The starting design is an antibody Fv set against a PadR family transcriptional regulator from Streptomyces, with loops from both chains spread over the target's helices, strands and connecting loops. Every structure and binding effect described here is a computed prediction, and nothing has been measured.

The target sequence: MEETSTPRAQWLRGVLDMCLLALMAEAPVYGYEMTVRLAKAGLDVADGSIYPALARLRKRELVTVERRSGGGGPARTYYMPSEAGLRMLRSWSRDWGAFATSIHTIIGPPAREES

The starting design: VH: QVQLVQSGAEVKKPGASVKVSCKASGYTSDFSAVNWVRQAPGQGLEWMGWIGTLLDKKDYAQKVQGRVTMTADTSTSTAYMDLRSLRSDDTAVYYCARYVFSPSFDSYFVWGQGTTVTVSS VL: DIVMTQTPLSLSVTPGQPASISCKSSQSRNQSLAPFRFYWYLQKPGQPPQLLIYEASNRFSGVPDRFSGSGSGTDFTLKISRVEAEDVGIYYCMQYLFLQLTFGQGTKVEIK

Folding the sequences together gives this model.
């Protein structure tokens, strides 16, 4: 493992599976699209880091996949939550809410950001 | 098979609010997002925002940000769009569109029939 | 913001003749998600939009084979090989990107 992992990268690894499942819950999505949407949310992920997470989700049967081609582009693997995946996402999202609240009880409320 | 049925036409005065409903019938999945799109007379289609029905997630178009609230009631399979501080340029047909899945991962939107909202003094 | 530009905005077509509608996205090519979430709709008066083509080139169930879609990157085309009276209406391209729906201006197709 690289010693240069940032604290933010370490935190993301702990929640990446949940984030990926959430991204596909609204519409089937493929890997590159997930990377783009994570980046737009301010979450930098190396392209290679999402595919092991997608493989974990698939192995746990939390996602289903379909390989599609069309429109003159290369075939892509689309990801969609399974029924178990939807139940897990709901549970994970709730548990994350409680966890984040506990953390902010200790470190104080989130700082206000100017953007 | 899946159908979206919207509430009836509304006539409002400037400054009032309108709440449009969109009920899914024949639909068994609760997690798909509901998008709202409007079309002013003689104009094209304009996206207003969406609400997720599984998580408490939503996003609104900049043009209506601050004046719109979208909600969903999964127990009745009904989504709502509440637009406040109405202006004459809010006169439009308001559509809900719900993202649906097929067994082969075909993804597409099913559209409601539209709700005409007229804002006139 | 993404802008979808349709050309032409209006077509008057002799029955049985072909029609072609172009749609260009202002999305940069390095942010383009190619055709994966590109759609064509037909809207008849007083009706909601009807899906014709999904993922740029796939005909939706029940859509006649005279309709075809093509394109990649930022340029997409809908073709009607032989226009019939029932094809009259306003055609919209749509891109579903970053959970937002972006529509072209519409192309009105009429029979002359």
């Amino acid at each position: 493992m690289e010693e240069t992992s940032t604290p933010r990268a370490q935190w993301l690894r702990g929640v990446l599976d949940m984030c990926l499942l959430a991204l596909m819950a609204e519409a089937p999505v493929y890997g590159y699209e997930m990377t783009v949407r994570l980046a737009k949310a301010g979450l930098d992920v190396a392209d290679g880091s999402i595919y092991p997470a997608l493989a974990r989700l698939r192995k746990r049967e939390l996602v289903t996949v379909e390989r599609r081609s069309g429109g003159g582009g290369p075939a892509r693997t689309y990801y969609m939550p399974s029924e178990a995946g939807l139940r897990m996402l709901r549970s994970w999202s709730r548990d994350w809410g409680a966890f984040a609240t506990s953390i902010h009880t200790i470190i104080g409320p989130p700082a206000r950001e100017e953007s | 098979q899946v159908q979206l049925v919207q509430s009836g036409a509304e006539v409002k005065k400037p400054g009032a609010s309108v709440k449009v409903s969109c009920k899914a019938s024949g639909y068994t999945s609760d997690f798909s997002a509901v998008n709202w799109v409007r079309q002013a007379p003689g104009q094209g289609l304009e996206w207003m925002g969406w609400i997720g029905t599984l998580l408490d997630k939503k996003d609104y178009a900049q043009k209506v940000q601050g004046r719109v609230t979208m909600t969903a009631d999964t127990s009745t399979s009904t989504a709502y769009m509440d637009l406040r501080s109405l202006r004459s340029d809010d006169t439009a047909v308001y559509y809900c569109a719900r993202y649906v899945f097929s067994p082969s991962f075909d993804s597409y939107f099913v559209w409601g029939q539209g709700t005409t909202v007229t804002v006139s003094s | 913001d993404i802008v979808m530009t349709q050309t032409p905005l209006s077509l008057s077509v002799t029955p049985g003749q072909p029609a072609s509608i172009s749609c260009k996205s202002s999305q940069s090519r390095n942010q383009s998600l190619a055709p994966f979430r590109f759609y064509w709709y037909l809207q008849k008066p007083g009706q909601p939009p009807q899906l014709l083509i999904y993922e740029a080139s796939n005909r939706f169930s029940g859509v006649p084979d005279r309709f075809s879609g093509s394109g990649s990157g930022t340029d997409f085309t809908l073709k009607i090989s032989r226009v019939e009276a029932e094809d009259v209406g306003i055609y919209y391209c749509m891109q579903y990107l970053f959970l937002q729906l972006t529509f072209g201006q519409g192309t009105k197709v009429e029979i002359k």

H: and L: mark the binder's heavy and light chains, each numbered sequentially, and target residues carry no prefix. The heavy chain covers the stretch from A25 to P28, reaching helix residues L86 and L89 and strand residues E66, R68 and M80. The light chain lies along the helix running from Y32 to K40. L:R37 forms a salt bridge with E33, and L:E55 forms another with R68. Each trial edits the best design so far, called the parent sequence.

Is complex formation favoured or disfavoured by L:E55->D? Neither, according to the prediction. Aspartate is one carbon shorter than glutamate but keeps this CDR-L2 position's salt bridge to R68, so either reach seems sufficient. The parent sequence stays.

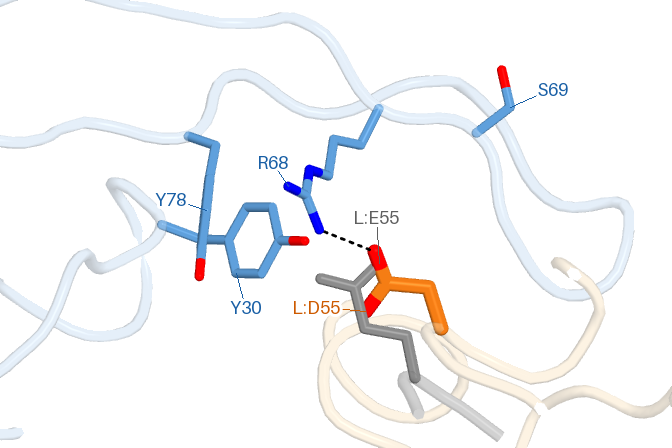
L:E55->D with the old side chain in gray, the new one in orange, and target residues Y30, R68, S69 and Y78 in blue. Throughout, dashed lines are the polar contacts of just the one model drawn; a bond that most other predictions lack is treated as absent in the text.

Is binding gained or reduced with H:A33->N/L:R37->Y? Predicted binding is reduced, and the pair is dropped. In the parent sequence, H:A33 grazes E26, while L:R37 pairs with E33 and hydrogen-bonds to the P28 backbone. Tyrosine cannot replace that salt bridge, a plausible cause, but the variant has no reliable pose and either edit could be responsible.

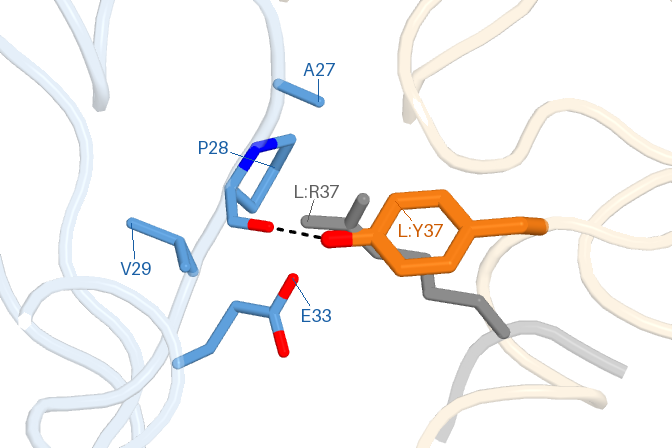
L:R37->Y with target residues A27, P28, V29 and E33.

Would H:S32->Y/H:F105->K/L:L33->D be a step backward? No, it is a predicted step forward, and becomes the parent sequence. In CDR-H1, serine only brushes E26, whereas tyrosine's broad ring lies across A25, E26, A27 and P28. H:K105 gives up packing against E66 but retains the backbone hydrogen bond to R68. L:D33 trades contact with Y32 for packing and a hydrogen bond with Y30. Nearby, L:S32 gains a hydrogen bond to R76 and L:F36 meets G70. The new ring is an appealing explanation, though the three edits share this result.

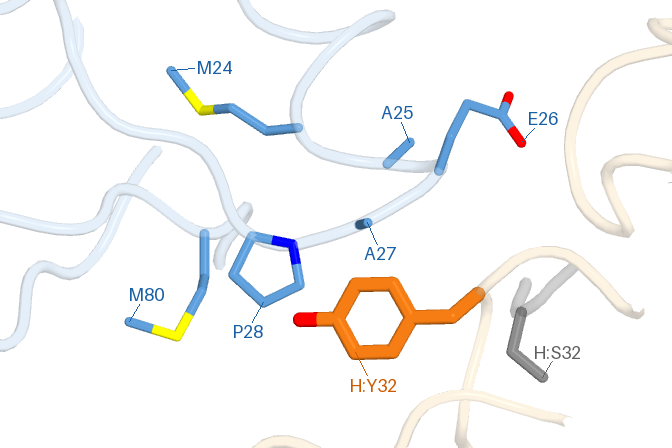
H:S32->Y with target residues M24 through P28 and M80.

Is H:L54->V an upgrade? Yes, a computed upgrade, and it is carried forward. Leucine at this CDR-H2 position touches L89 and R90. Valine keeps both and adds A25 and L86, while H:K57 comes to rest against E26. A smaller side chain making more contact suggests that its compact shape lets the loop settle closer to the helices.

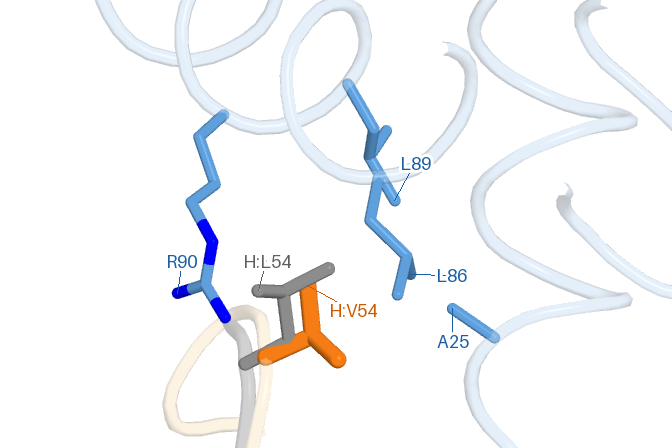
H:L54->V with target residues A25, L86, L89 and R90.

Does H:P103->E/H:S104->K cost us anything in binding? No, predicted binding holds. The original CDR-H3 residues only skim E66 and R68, and their charged replacements find no lasting partner, so the charges apparently go unused. The parent sequence is retained.

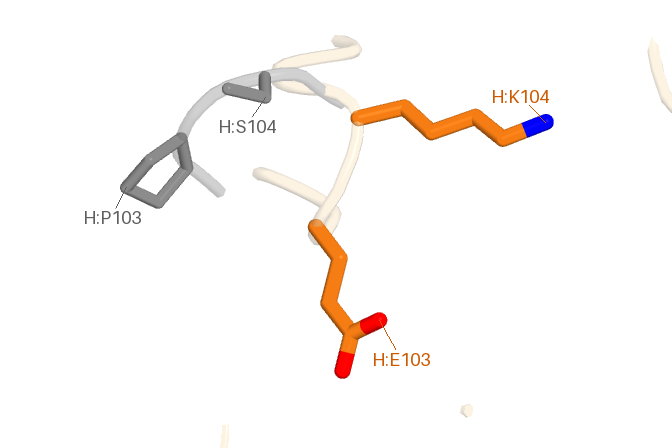
H:P103->E/H:S104->K, with the old binder laid onto the new pose and no target residue near enough to draw.

Does H:Y32->F/L:D33->Q/L:F36->I favour or disfavour complex formation? Neither; modelled formation is about the same, and the edits are set aside. H:F32 still covers E26 through P28 and adds M80, suggesting that the ring matters more than tyrosine's hydroxyl. L:D33 by now only grazes R76, as does glutamine. L:I36 contacts Y78 in place of S69, G70 and R76, and L:S32 loses its backbone hydrogen bond to R76.

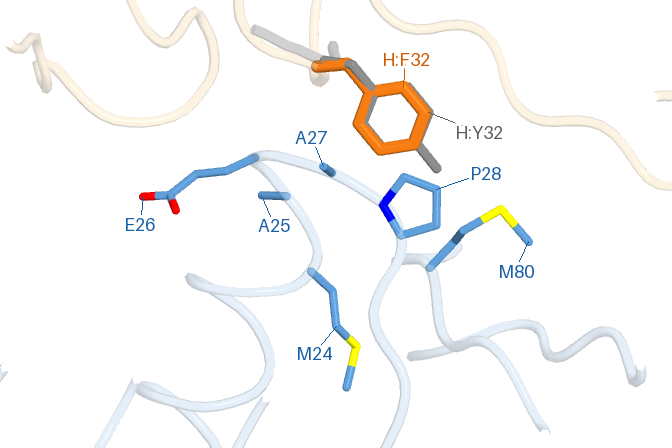
H:Y32->F with target residues M24 through P28 and M80.

Is binding gained or reduced with H:D30->L? Neither; it is predicted to be essentially unchanged. This CDR-H1 position has no stable contact as either an acid or a hydrophobe. Elsewhere, H:Y32 picks up A25 and H:W50 lets go of E26. The edit is not kept.

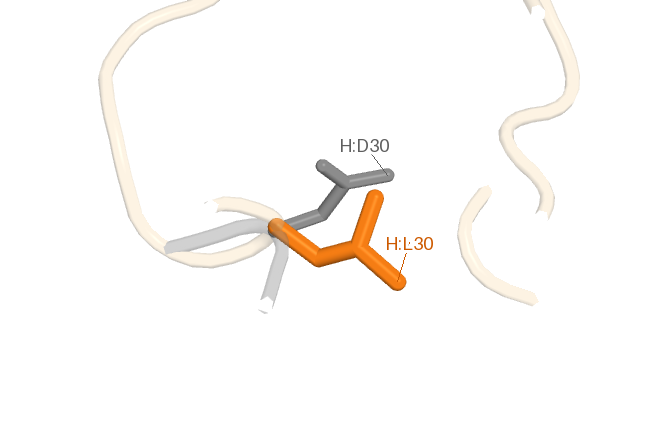
H:D30->L, with no target residue close enough to show.

Would H:P103->Q/L:S32->Y set this binder back? No, the prediction is more like standing still, so the parent sequence remains. H:Q103 stays at the margin, just brushing E66. In CDR-L1, tyrosine loses serine's side-chain hydrogen bond to R76 but preserves the backbone one, which may be why the swap is tolerated.

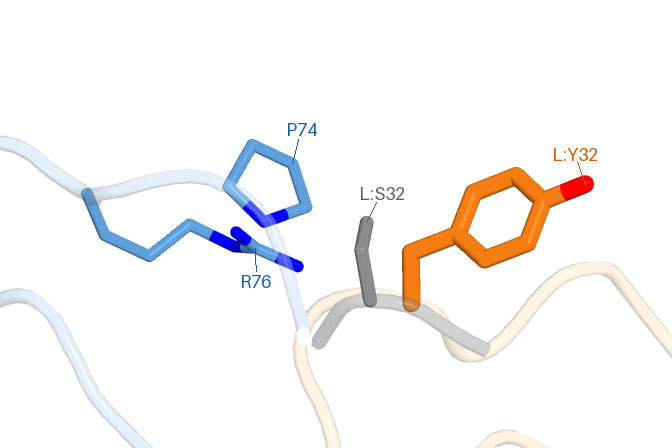
L:S32->Y with target residues P74 and R76.

Is L:N30->L/L:L99->M an upgrade? Yes, predicted binding improves, and both edits join the parent sequence. L:N30 has no consistent partner, while leucine rests against the target's Y32, a natural match of hydrocarbon and aromatic ring. In CDR-L3, methionine touches E26 and R37 just as leucine does, and elsewhere L:S32 loses its backbone hydrogen bond to R76. The added packing may help, but neither edit is tested alone.

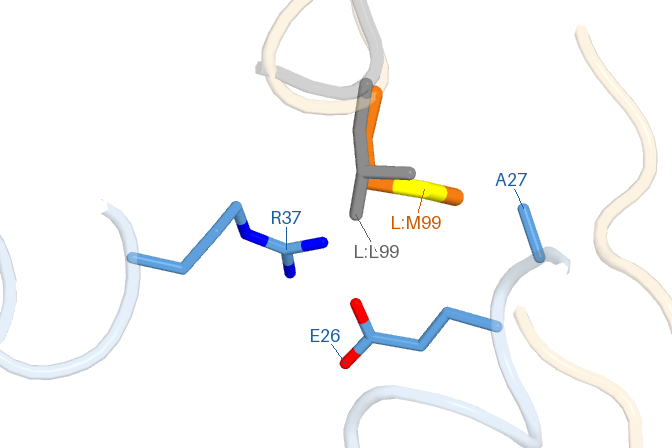
L:L99->M with target residues E26, A27 and R37.

Does H:V54->W/H:K57->Y cost us any binding? Yes, the predicted loss is large, and both edits are discarded. H:V54 sits against A25, L86, L89 and R90, where tryptophan may be too bulky. H:K57, although near the like-charged R37, makes a salt bridge with E26 that tyrosine cannot. The variant cannot be placed with confidence, so both explanations are inferences from the parent's contacts.

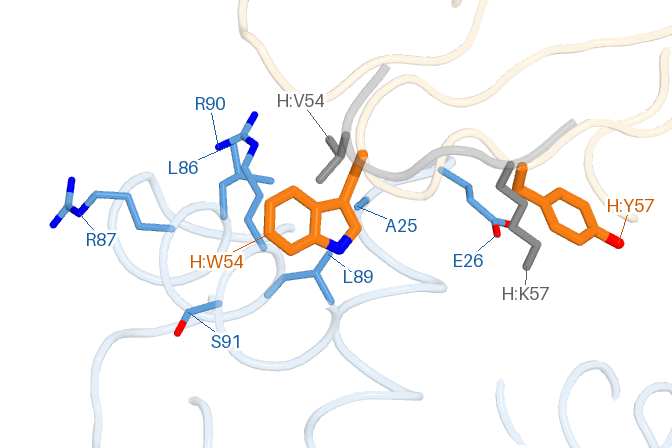
H:V54->W/H:K57->Y laid onto the earlier design's pose, with target residues including A25, E26, L86, L89 and R90.

Is complex formation favoured or disfavoured by H:V54->L/L:M99->L? Disfavoured in the prediction, so valine and methionine stay. Both edits restore starting residues. H:L54 keeps L89 and R90 but loses A25 and L86, while L:L99 has the same partners as methionine. This agrees with the earlier single edit in favour of valine, without ruling out a contribution from methionine.

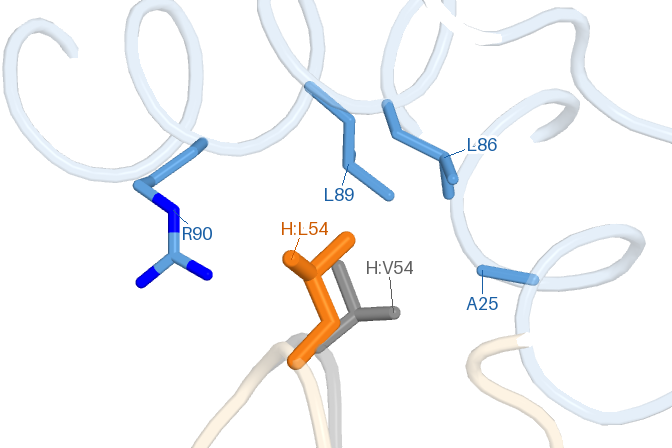
H:V54->L with target residues A25, L86, L89 and R90.

Is binding gained or reduced with H:P103->S/L:Y96->F? Computed binding is gained, giving a new parent sequence. H:S103 grazes E66 as proline does, and L:F96 in CDR-L3 still lies against A27, now without a hydroxyl. Elsewhere, L:F98 gains contact with R37, L:D33 loses a hydrogen bond to Y30, and L:F36 leaves S69. These shifts do not clearly explain the gain.

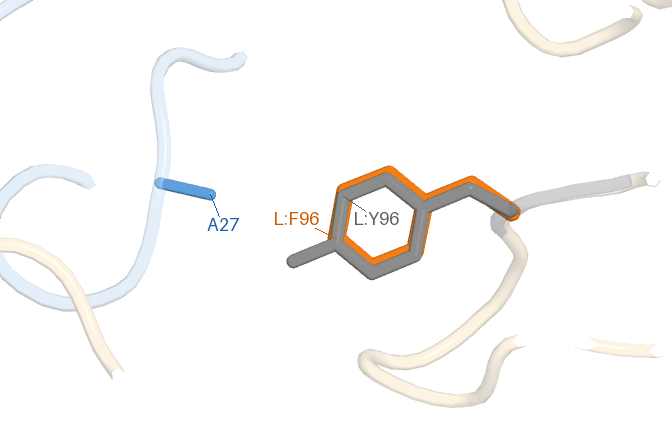
L:Y96->F with target residue A27.

Would L:P35->A be a step backward? No, predicted binding stays about where it is. Neither residue engages the target consistently from this spot in CDR-L1. L:L30 gains E33 and V36, while H:Y32 loses A25 and L:F36 loses Y78, changes that may offset one another. Proline stays.

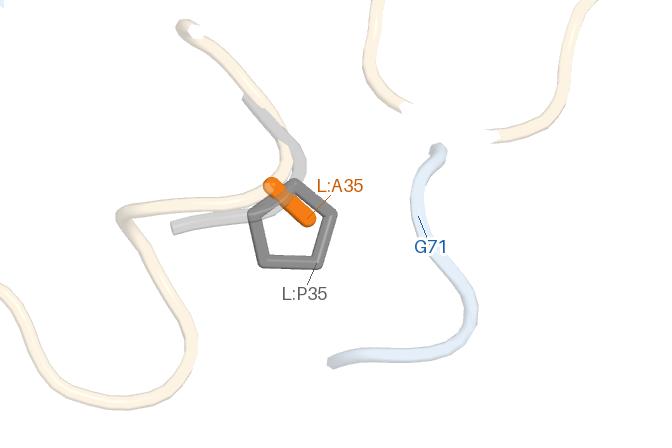
L:P35->A with target residue G71.

Is H:T28->N an upgrade? No, it is modelled as more of a sidegrade and is not adopted. One small polar residue replaces another in CDR-H1, and neither holds on to the target. L:F98 loses its contact with R37 at no evident cost.

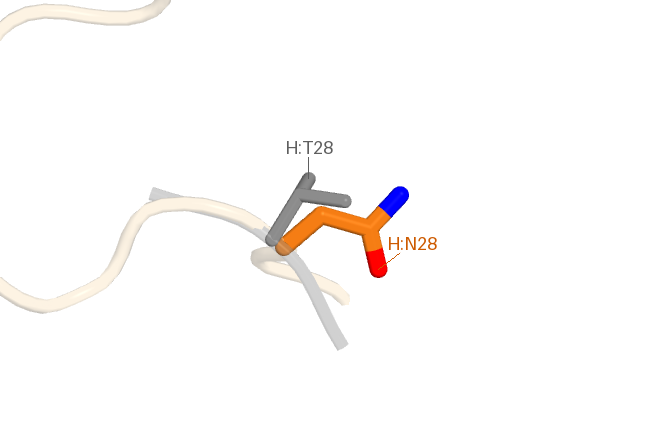
H:T28->N, with no target residue within drawing distance.

Does H:L55->V/H:K57->I cost us anything? Yes, predicted binding falls, and the parent sequence stands. H:V55 keeps L89 and gains a backbone hydrogen bond to E26, and H:A33 and H:T53 gain such bonds too. But H:I57 loses lysine's salt bridge to E26 and finds no replacement, H:V54 leaves R90, and L:F98 leaves R37 and K40. The new bonds apparently do not make up for the lost charge pairing and packing.

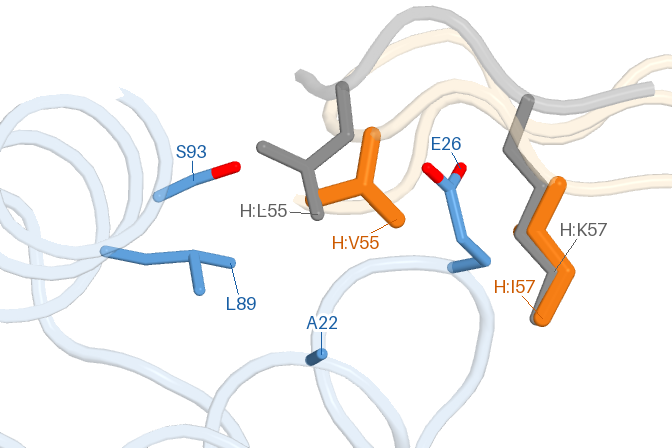
H:L55->V/H:K57->I with target residues A22, E26, L89 and S93.

Does H:Y32->H/H:K105->G favour or disfavour the complex? It is predicted to disfavour it, and neither edit is kept. The smaller, more polar histidine only brushes E26, where tyrosine spans A25 through P28. H:A33 also loses its backbone bond with E26, and H:V54 its contact with R90. H:G105 preserves the backbone bond to R68, so lost ring packing seems the likelier cause, though glycine could also loosen CDR-H3.

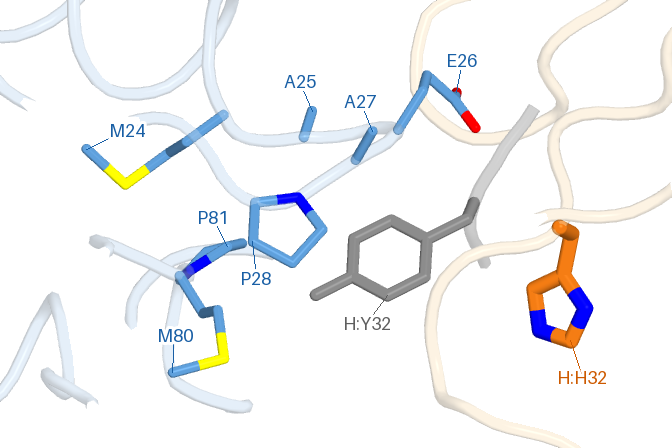
H:Y32->H with target residues M24 through P28, M80 and P81.

Is binding gained or reduced with H:D30->L/H:S102->D/L:F98->L? Neither; expected binding is about level, and the edits are left behind. H:L30 again has no stable partner, and H:D102 loses serine's backbone hydrogen bond to R68. L:L98 keeps V36 and K40, drops R37 and adds a backbone hydrogen bond to E33, while L:F36 loses Y78. The gains and losses may roughly balance.

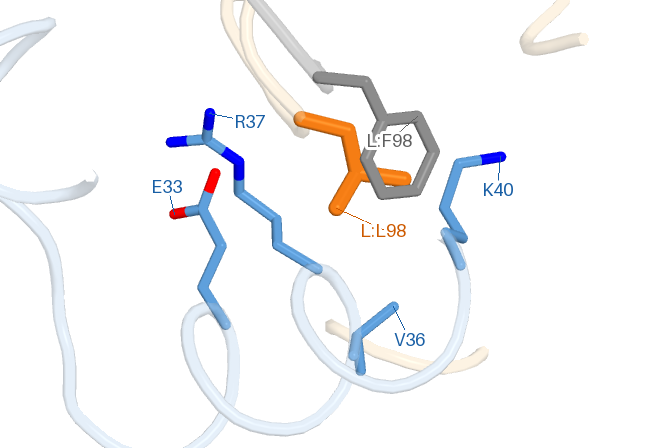
L:F98->L with target residues E33, V36, R37 and K40.

The best design overall carries H:S32->Y/H:L54->V/H:P103->S/H:F105->K and L:N30->L/L:L33->D/L:Y96->F/L:L99->M. It is predicted to bind far better than the start, with moderate confidence in its modelled interface.

The final design: VH: QVQLVQSGAEVKKPGASVKVSCKASGYTSDFYAVNWVRQAPGQGLEWMGWIGTVLDKKDYAQKVQGRVTMTADTSTSTAYMDLRSLRSDDTAVYYCARYVFSSSKDSYFVWGQGTTVTVSS VL: DIVMTQTPLSLSVTPGQPASISCKSSQSRLQSDAPFRFYWYLQKPGQPPQLLIYEASNRFSGVPDRFSGSGSGTDFTLKISRVEAEDVGIYYCMQFLFMQLTFGQGTKVEIK

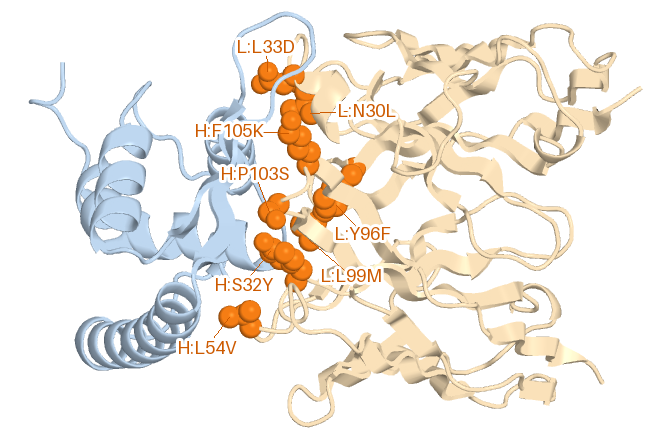
The whole final complex, with the target in pale blue, the binder in pale orange, and side chains that differ from the start as orange spheres.

So what does this target want from a binder? The predictions favour broad aromatic cover over A25 through P28, supplied by H:Y32 alongside H:Y99, H:F101 and L:F96. Phenylalanine looks acceptable in place of H:Y32. Against A25, L86, L89 and R90, they favour the compact hydrophobe H:V54, the one improvement traced to a single edit.

The favoured design also keeps positive side chains opposite the target's acids, with H:K57 at E26 and L:R37 at E33. Hydrophobic L:F98 and L:M99 meet the helix around R37, and leucine appears tolerable in place of the former. CDR-H3 holds R68 largely through backbone hydrogen bonds, which may explain its tolerance of several side-chain changes.

The predictions argue against enlarging H:V54, replacing H:Y32 with serine or histidine, or removing the charge from H:K57 or L:R37, though most of those warnings rest on combined edits. The single edits at H:T28, H:D30 and L:P35, which lack lasting contact with the target, make little predicted difference.